An aspartate on a helix of the target, a YCII-related domain-containing protein from an Actinomycetes bacterium, marked the spot where the CDR2 and CDR3 loops of a 126-residue nanobody converged. Nothing here was measured: the structures were predicted, and every binding outcome was inferred from them.

Target sequence: MRDAKTVALVLRGHAWRDELTMREQAEIGGHLGLMVRLSREGVIEAAGPFSLPDERLEGDALGFILFADADLETATQALEDDPARAAGTVAYKVLPWYR

Starting nanobody: QVQLVESGGGLVQAGDSLRLSCAASGRTDIIAAIAWFRQAPGKEREFVAAIRWISGTTYYADSVRGRFTISKDNAKNTVNLRMNSLKSEDTAIYYCAALTYRRLKYKFLEEGYAYWGQGTQVTVSS

Predicted structure:
Amino acid sequence: MRDAKTVALVLRGHAWRDELTMREQAEIGGHLGLMVRLSREGVIEAAGPFSLPDERLEGDALGFILFADADLETATQALEDDPARAAGTVAYKVLPWYR
Amino acid sequence: QVQLVESGGGLVQAGDSLRLSCAASGRTDIIAAIAWFRQAPGKEREFVAAIRWISGTTYYADSVRGRFTISKDNAKNTVNLRMNSLKSEDTAIYYCAALTYRRLKYKFLEEGYAYWGQGTQVTVSS
């Protein structure tokens, strides 16, 4: 068994607008930009949404992030650069995951 | 992949102010933070200040807190260090350095930084 991986659930934040699709939410472009940046640097192993961009969110969870080898603190600090988090559009729950 | 060029060093009197600049070019999309380090003669290189590239969150060593201000000019990809109330103890070569997201937990340690400028001399006489 390997040590835990770090994961993050991407959750709707306090400023999420239920009447809008995922792609229409404030700062979602900046969120995607951060995901691309972290992926290209090898910080994120995989990331993806639970819904398509033109769908409305059902429930609280937007998506999932699997980090390559960042610990919980590093992952949390990296996600602090997400403009969608700063705007309240998304929130994160950073967790250990035992494969 | 990232090039950093420092400027603004020089000789000043104690109590004076000085502004250093660090211009970043190349693959700036991989930068998580820019930091200033300094090395006085016969001493180890030490952390001075850092700024997160996207958020603008700042960090300072205790020895400079309240006297130095780090800031970023997004239009120019330039990080500035305004140094006020300079002391002879601030005499050093000042280096800017860039940290990637992969190394983010090492943001206060020179070993975490992959990209370095050539340094700029600051000399504070009494």

Numbering runs sequentially along each chain and follows no antibody scheme. That aspartate, target Asp81, met binder Arg52, Ile54 and Ser55 from CDR2 and Tyr101 from CDR3. Each variant was made from the best design so far, the parent sequence.

## Variant 1: CDR1 and CDR3

The edits were p.Asp29Glu, p.Ile30Val and p.Lys105Ile. Binder Asp29 had hydrogen-bonded through its backbone to target Arg37, Ile30 had grazed target Arg37 and Glu41, and Lys105 had paired with target Asp71. With these edits, the modelled binder appeared to bind less tightly, and they were dropped. Glu29 kept the backbone bond, Val30 rested on target Glu41, and Ile105 on target Glu73 and Thr74. The lost salt bridge may have outweighed this packing, though binder Tyr101 also left target Arg37.

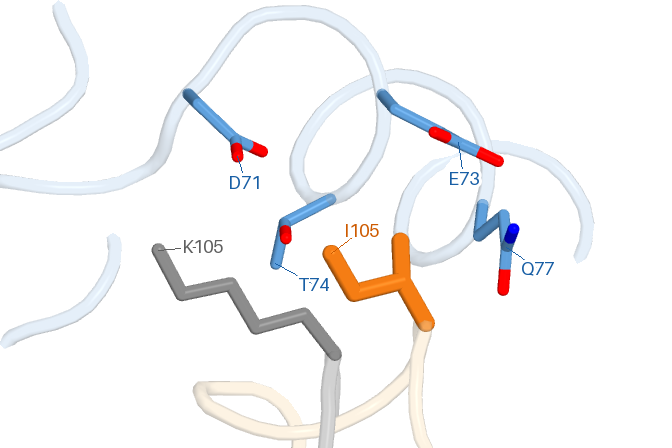
The p.Lys105Ile edit, with the old side chain gray, the new one orange, and target Asp71, Glu73, Thr74 and Gln77 blue. These views use one predicted model apiece and draw its polar contacts as dashes; some don't hold up in repeat predictions, and the text doesn't count them.

## Variant 2: CDR2

The edits p.Arg52Trp and p.Ser55Asn replaced the arginine salt-bridged to target Asp81 and the serine hydrogen-bonded to it. Arg52 had also bonded to the backbone of target Gln77. The pair rendered the binder far less potent in predicted binding and was rejected. No reliable pose emerged; plausibly, a bulky neutral indole could not replace a positive charge beside the aspartate.

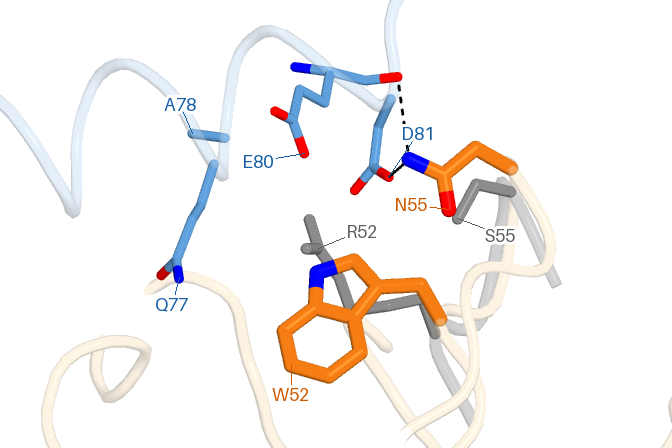
The p.Arg52Trp and p.Ser55Asn edits beside target Gln77, Glu80 and Asp81.

## Variant 3: CDR2 and CDR3

Here p.Arg52Met, p.Leu104Gln and p.Lys105Ile removed the binder's charged partners for target Asp81 and Asp71, along with the leucine lying against target Gln77 and Ala78. As a variant of the parent sequence, this was predicted to be a much weaker binder and was discarded. It could not be placed with confidence, perhaps because charge pairing and nonpolar packing went together.

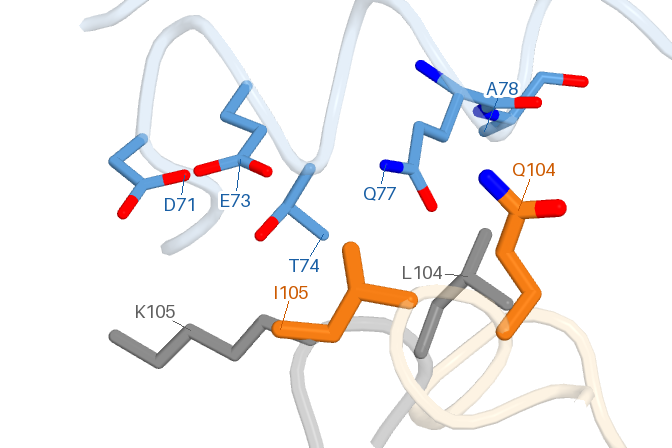
The p.Leu104Gln and p.Lys105Ile edits near target Asp71, Gln77 and Ala78.

## Variant 4: positions 30 and 55

Next came p.Ile30Ser and p.Ser55Phe. The isoleucine had only brushed the target, while the serine had bonded to target Asp81. The predicted binding outlook was positive, and both edits entered the parent sequence. Phe55 spread over target Asp81, Asp82, Pro83 and Ala86, and Ser30 settled against target Glu41, which gained a salt bridge from binder Arg27. Covering the nonpolar proline and alanine may have repaid the lost hydrogen bond, but CDR1 could equally have contributed.

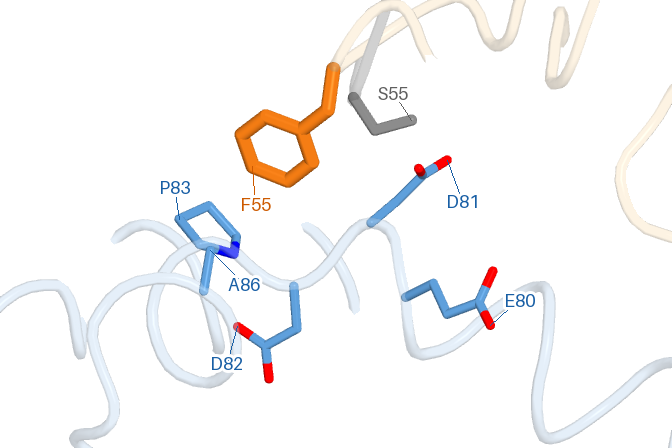
The p.Ser55Phe edit beside target Asp81, Asp82, Pro83 and Ala86.

## Variant 5: positions 107 to 109

This variant combined p.Lys107Arg, p.Phe108Tyr and p.Leu109Gly. Lys107 had hydrogen-bonded to target Gln77; its neighbours had no lasting contact. With these edits, the binder's computed hold on the target tightened, and all were carried forward. Arg107 formed a salt bridge with target Glu73 and bonded to target Thr74. Tyr108 also bonded to that glutamate, while Gly109 made no stable contact. The broad guanidinium and added hydroxyl probably suited this polar, acidic patch, though their shares cannot be separated here.

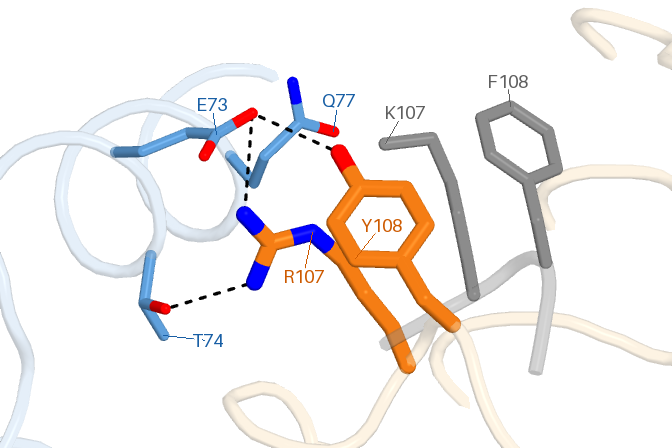
The p.Lys107Arg and p.Phe108Tyr edits with target Glu73, Thr74 and Gln77.

## Variant 6: positions 54, 101 and 107

The edits were p.Ile54Asp, p.Tyr101Asn and p.Arg107Ser. Ile54 had leaned on target Asp81, Tyr101 had lain among target Arg37, Leu38, Glu41 and Asp81, and Arg107 had held target Glu73 and Thr74. In the prediction, the binder appeared to bind far less tightly, so the parent sequence stood. The pose was uncertain. Adding a carboxylate near an aspartate while shortening other contacting side chains offered several possible causes.

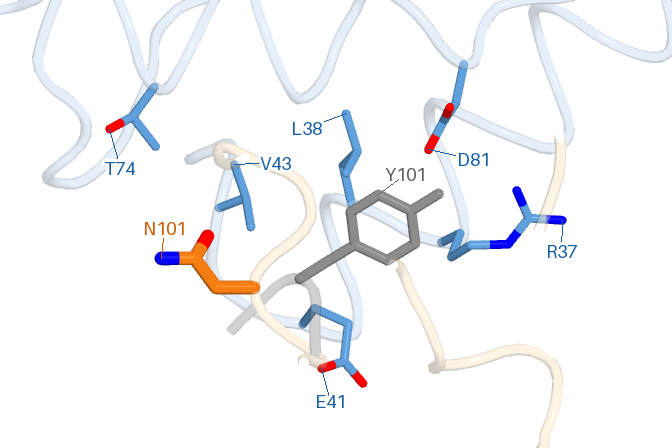
The p.Tyr101Asn edit, laid onto the earlier design's pose, among target Arg37, Leu38, Glu41 and Asp81.

## Variant 7: positions 29, 107 and 108

Here p.Asp29Glu lengthened a binder residue by now salt-bridged to target Arg40, while p.Arg107Asn and p.Tyr108Asn replaced the partners of target Glu73. The edits rendered the binder much less potent in computed binding and were not kept. Glu29 retained only the backbone bond to target Arg37, and neither asparagine held a steady contact. Short neutral amides probably could not reach the glutamate.

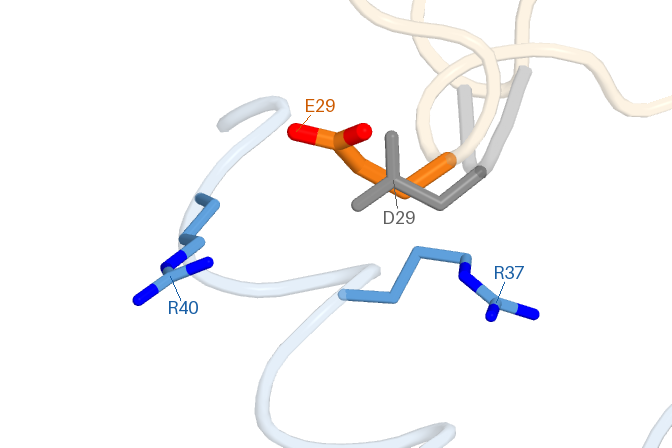
The p.Asp29Glu edit beside target Arg37 and Arg40.

## Variant 8: along CDR3

The edits p.Tyr101Lys, p.Lys105Tyr and p.Arg107Asn changed the tyrosine bonded to target Asp81, the lysine now paired with target Asp69, and the arginine on target Glu73. This variant was expected to be a far weaker binder than the parent sequence, which stayed. Without a trustworthy pose the cause was unclear, though a charge near target Leu38 and the removal of salt bridges could both have hurt.

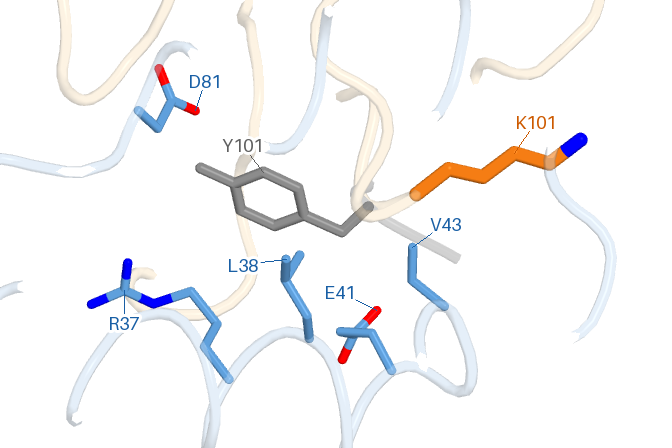
The p.Tyr101Lys edit, overlaid on the earlier design's pose, near target Arg37, Leu38 and Asp81.

## Variant 9: position 107

On its own, p.Arg107Tyr replaced the arginine that engaged target Glu73 and Thr74. The computed binding outlook was strongly negative, and arginine was retained. Tyr107 found no stable partner, and binder Leu104 lost target Thr74. Salt bridges gained elsewhere, from binder Arg52 to target Glu80 and binder Lys105 to target Asp71, did not compensate. This isolated the arginine's value, most likely its charge and reach.

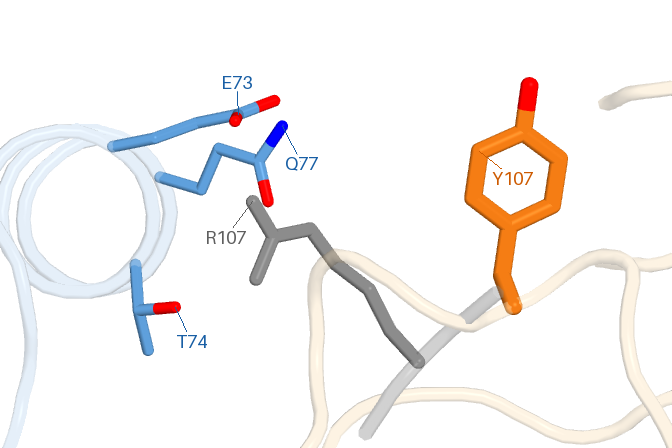
The p.Arg107Tyr edit with target Glu73, Thr74 and Gln77.

## Variant 10: positions 29 and 107

The same p.Arg107Tyr edit, opposite target Glu73, was joined by p.Asp29Phe, which removed the acid paired with target Arg40. The binder's predicted hold loosened sharply, and both were dropped. Phe29 lay against target Arg37 and Arg40 without the former polar bonds, and Tyr107 again went unengaged. Since the tyrosine alone had been so costly, the phenylalanine's effect remained unknown.

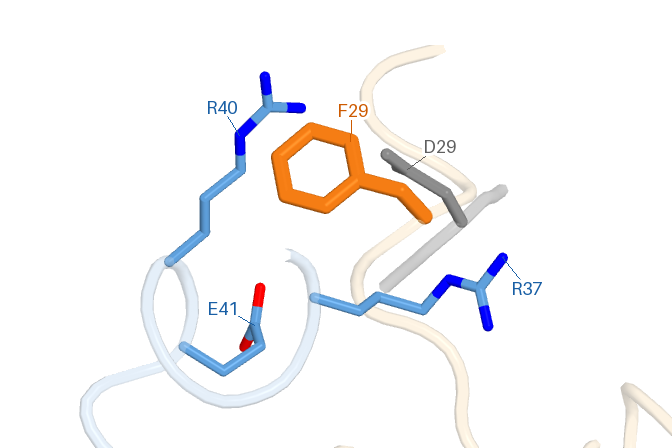
The p.Asp29Phe edit near target Arg37, Arg40 and Glu41.

## Variant 11: positions 30, 101 and 107

The edits p.Ser30Asn, p.Tyr101Phe and p.Arg107Ser altered the binder's contacts with target Glu41, Asp81 and Glu73, respectively. With them, the modelled binder appeared to bind much less tightly, and none was kept. No dependable pose was found. Phenylalanine lacks the hydroxyl needed to bond to the aspartate, but losing Arg107 might have been enough.

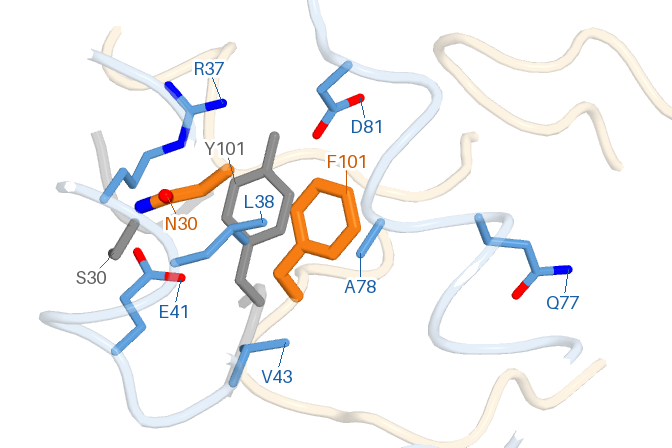
The p.Tyr101Phe and p.Ser30Asn edits among target Arg37, Leu38, Glu41 and Asp81.

## Variant 12: positions 30, 101 and 105

This variant carried p.Ser30Glu, p.Tyr101Asn and p.Lys105His. Ser30 and Tyr101 had both touched target Glu41, and Lys105 had reached target Asp69 and Thr74. The edits rendered the binder far less potent in predicted binding and were set aside. Its placement was unresolved; repulsion between glutamates, the missing ring and histidine's weaker charge were all plausible causes.

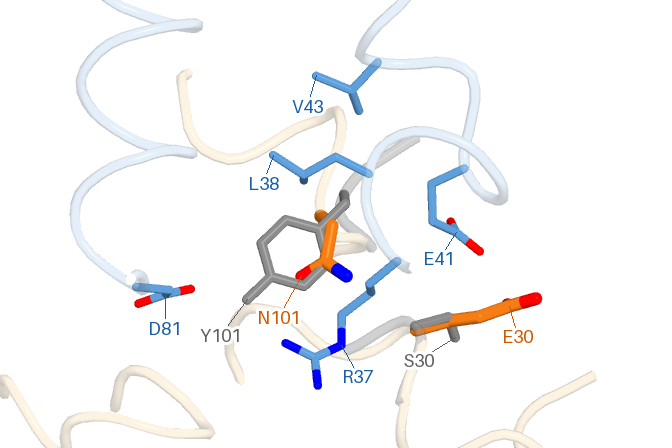
The p.Tyr101Asn and p.Ser30Glu edits, laid onto the earlier design's pose, with target Leu38, Glu41 and Asp81.

## Variant 13: positions 102 and 104

The edits were p.Arg102Tyr and p.Leu104Pro. Arg102 had bonded to the backbone of target Arg40 and, through its own backbone, to target Glu41. Leu104 had covered target Thr74, Gln77 and Ala78. The variant was computed to be a much weaker binder than the parent sequence and was rejected. It had no convincing pose, possibly because proline, which restricts the backbone, distorted CDR3.

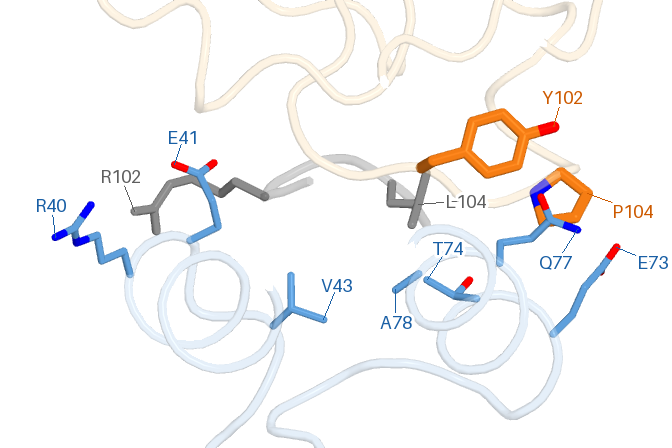
The p.Arg102Tyr and p.Leu104Pro edits, overlaid on the earlier design's pose, near target Arg40, Glu41, Thr74 and Gln77.

## Variant 14: position 55

The single edit p.Phe55Leu replaced the ring lying across target Asp81, Asp82, Pro83 and Ala86. The predicted binding outlook was favorable, and leucine joined the parent sequence. Leu55 touched only target Asp81 and Pro83. Binder Ile54 shifted from target Asp81 to Arg37 and Pro83, and binder Tyr101 traded target Arg37 for Leu34. A smaller hydrophobic side chain may have let its neighbours settle onto more nonpolar surface.

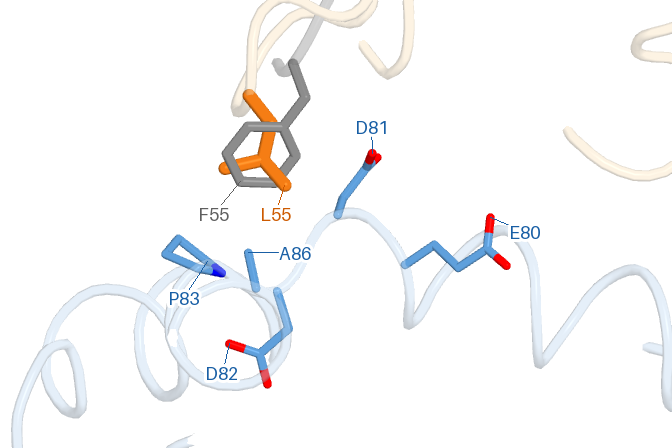
The p.Phe55Leu edit beside target Asp81, Asp82, Pro83 and Ala86.

## Variant 15: position 101

The edit p.Tyr101Met replaced the tyrosine that lay against target Leu34, Leu38 and Glu41 and bonded to target Asp81. The binder's modelled hold loosened greatly, so tyrosine stayed. Met101 touched target Arg37 and Leu38 but made no hydrogen bond, and binder Arg102 let go of target Glu41. Hydrophobicity alone seemed insufficient; the rigid ring and its hydroxyl probably helped to position the loop.

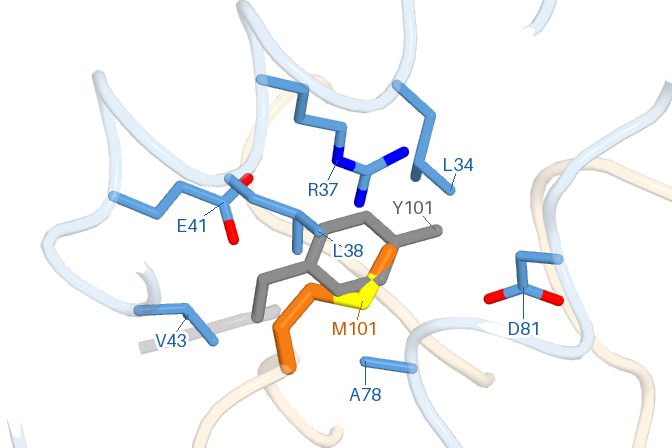
The p.Tyr101Met edit among target Leu34, Arg37, Leu38, Glu41 and Asp81.

## Variant 16: position 55 again

With p.Leu55Pro, the leucine on target Asp81 and Pro83 gave way to another nonpolar residue. The binder appeared in the prediction to bind far less tightly, and leucine was kept. No pose could be trusted. Since serine, phenylalanine and leucine had all been accommodated here, proline's constrained backbone was the likely problem.

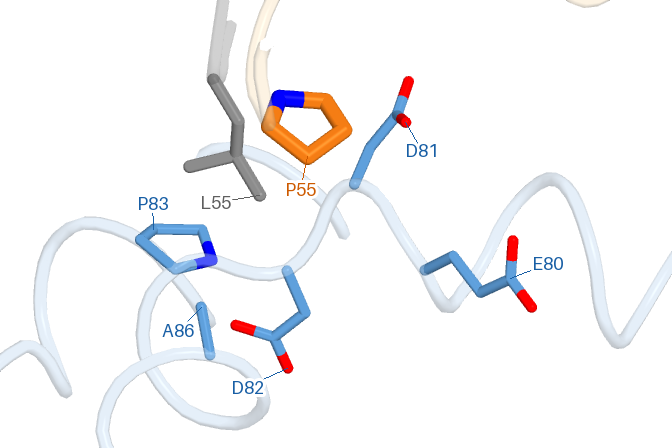
The p.Leu55Pro edit near target Asp81, Pro83 and Ala86.

## Variant 17: positions 54, 102 and 108

The edits were p.Ile54Leu, p.Arg102Thr and p.Tyr108Arg. Ile54 had touched target Arg37 and Pro83, Arg102 target Glu41, and Tyr108 target Glu73. Together they rendered the binder much less potent in computed binding and were dropped. Leu54 met target Arg37 and Asp81, and Arg108 gained a salt bridge to target Glu73, but Thr102 only skimmed target Glu41 and Val43. Binder Tyr101, Leu104 and Lys105 each lost packing, suggesting that a new ion pair could not offset a poorly seated CDR3.

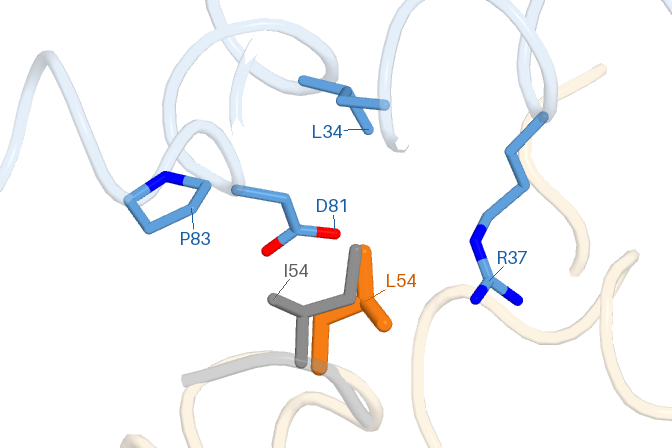
The p.Ile54Leu edit with target Leu34, Arg37, Asp81 and Pro83.

## The resulting design

The best design was variant 14, predicted to bind far better than the start, with a confidently modelled interface. It carried p.Ile30Ser, p.Ser55Leu, p.Lys107Arg, p.Phe108Tyr and p.Leu109Gly.

Final sequence: QVQLVESGGGLVQAGDSLRLSCAASGRTDSIAAIAWFRQAPGKEREFVAAIRWILGTTYYADSVRGRFTISKDNAKNTVNLRMNSLKSEDTAIYYCAALTYRRLKYRYGEEGYAYWGQGTQVTVSS

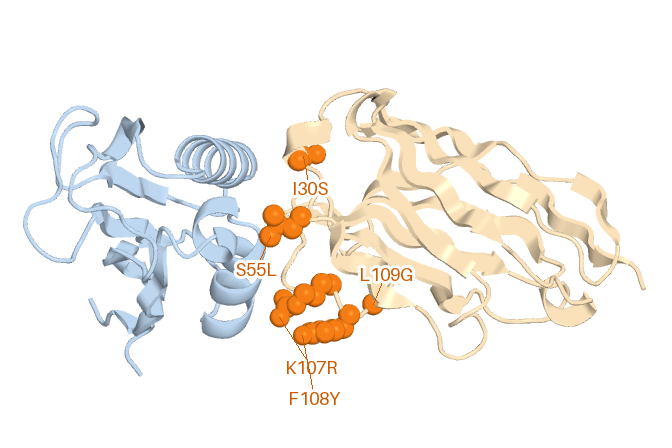
The whole final complex, with the target pale blue, the binder pale orange, and side chains that differ from the start as orange spheres.

The predictions favored a binder that met this largely acidic site with positive charges and hydrogen-bond donors, and covered its small nonpolar patches. Single edits gave the firmest lessons: tyrosine at binder position 101, spanning target Leu34, Leu38 and Asp81; arginine at 107, facing target Glu73; and a medium-sized hydrophobic residue, leucine, at 55 over target Pro83.

Less directly, the models supported binder Arg52 against target Asp81, Lys105 against target Asp69, Tyr108 against target Glu73, and Ser30 and Arg102 beside target Glu41. Binder Ile54 and Leu104 supplied nonpolar packing, and Asp29 matched the site's basic edge at target Arg40. The predictions argued against proline in the contact loops, against replacing Tyr101, and against trading the long basic side chains for neutral ones, even when new contacts appeared elsewhere.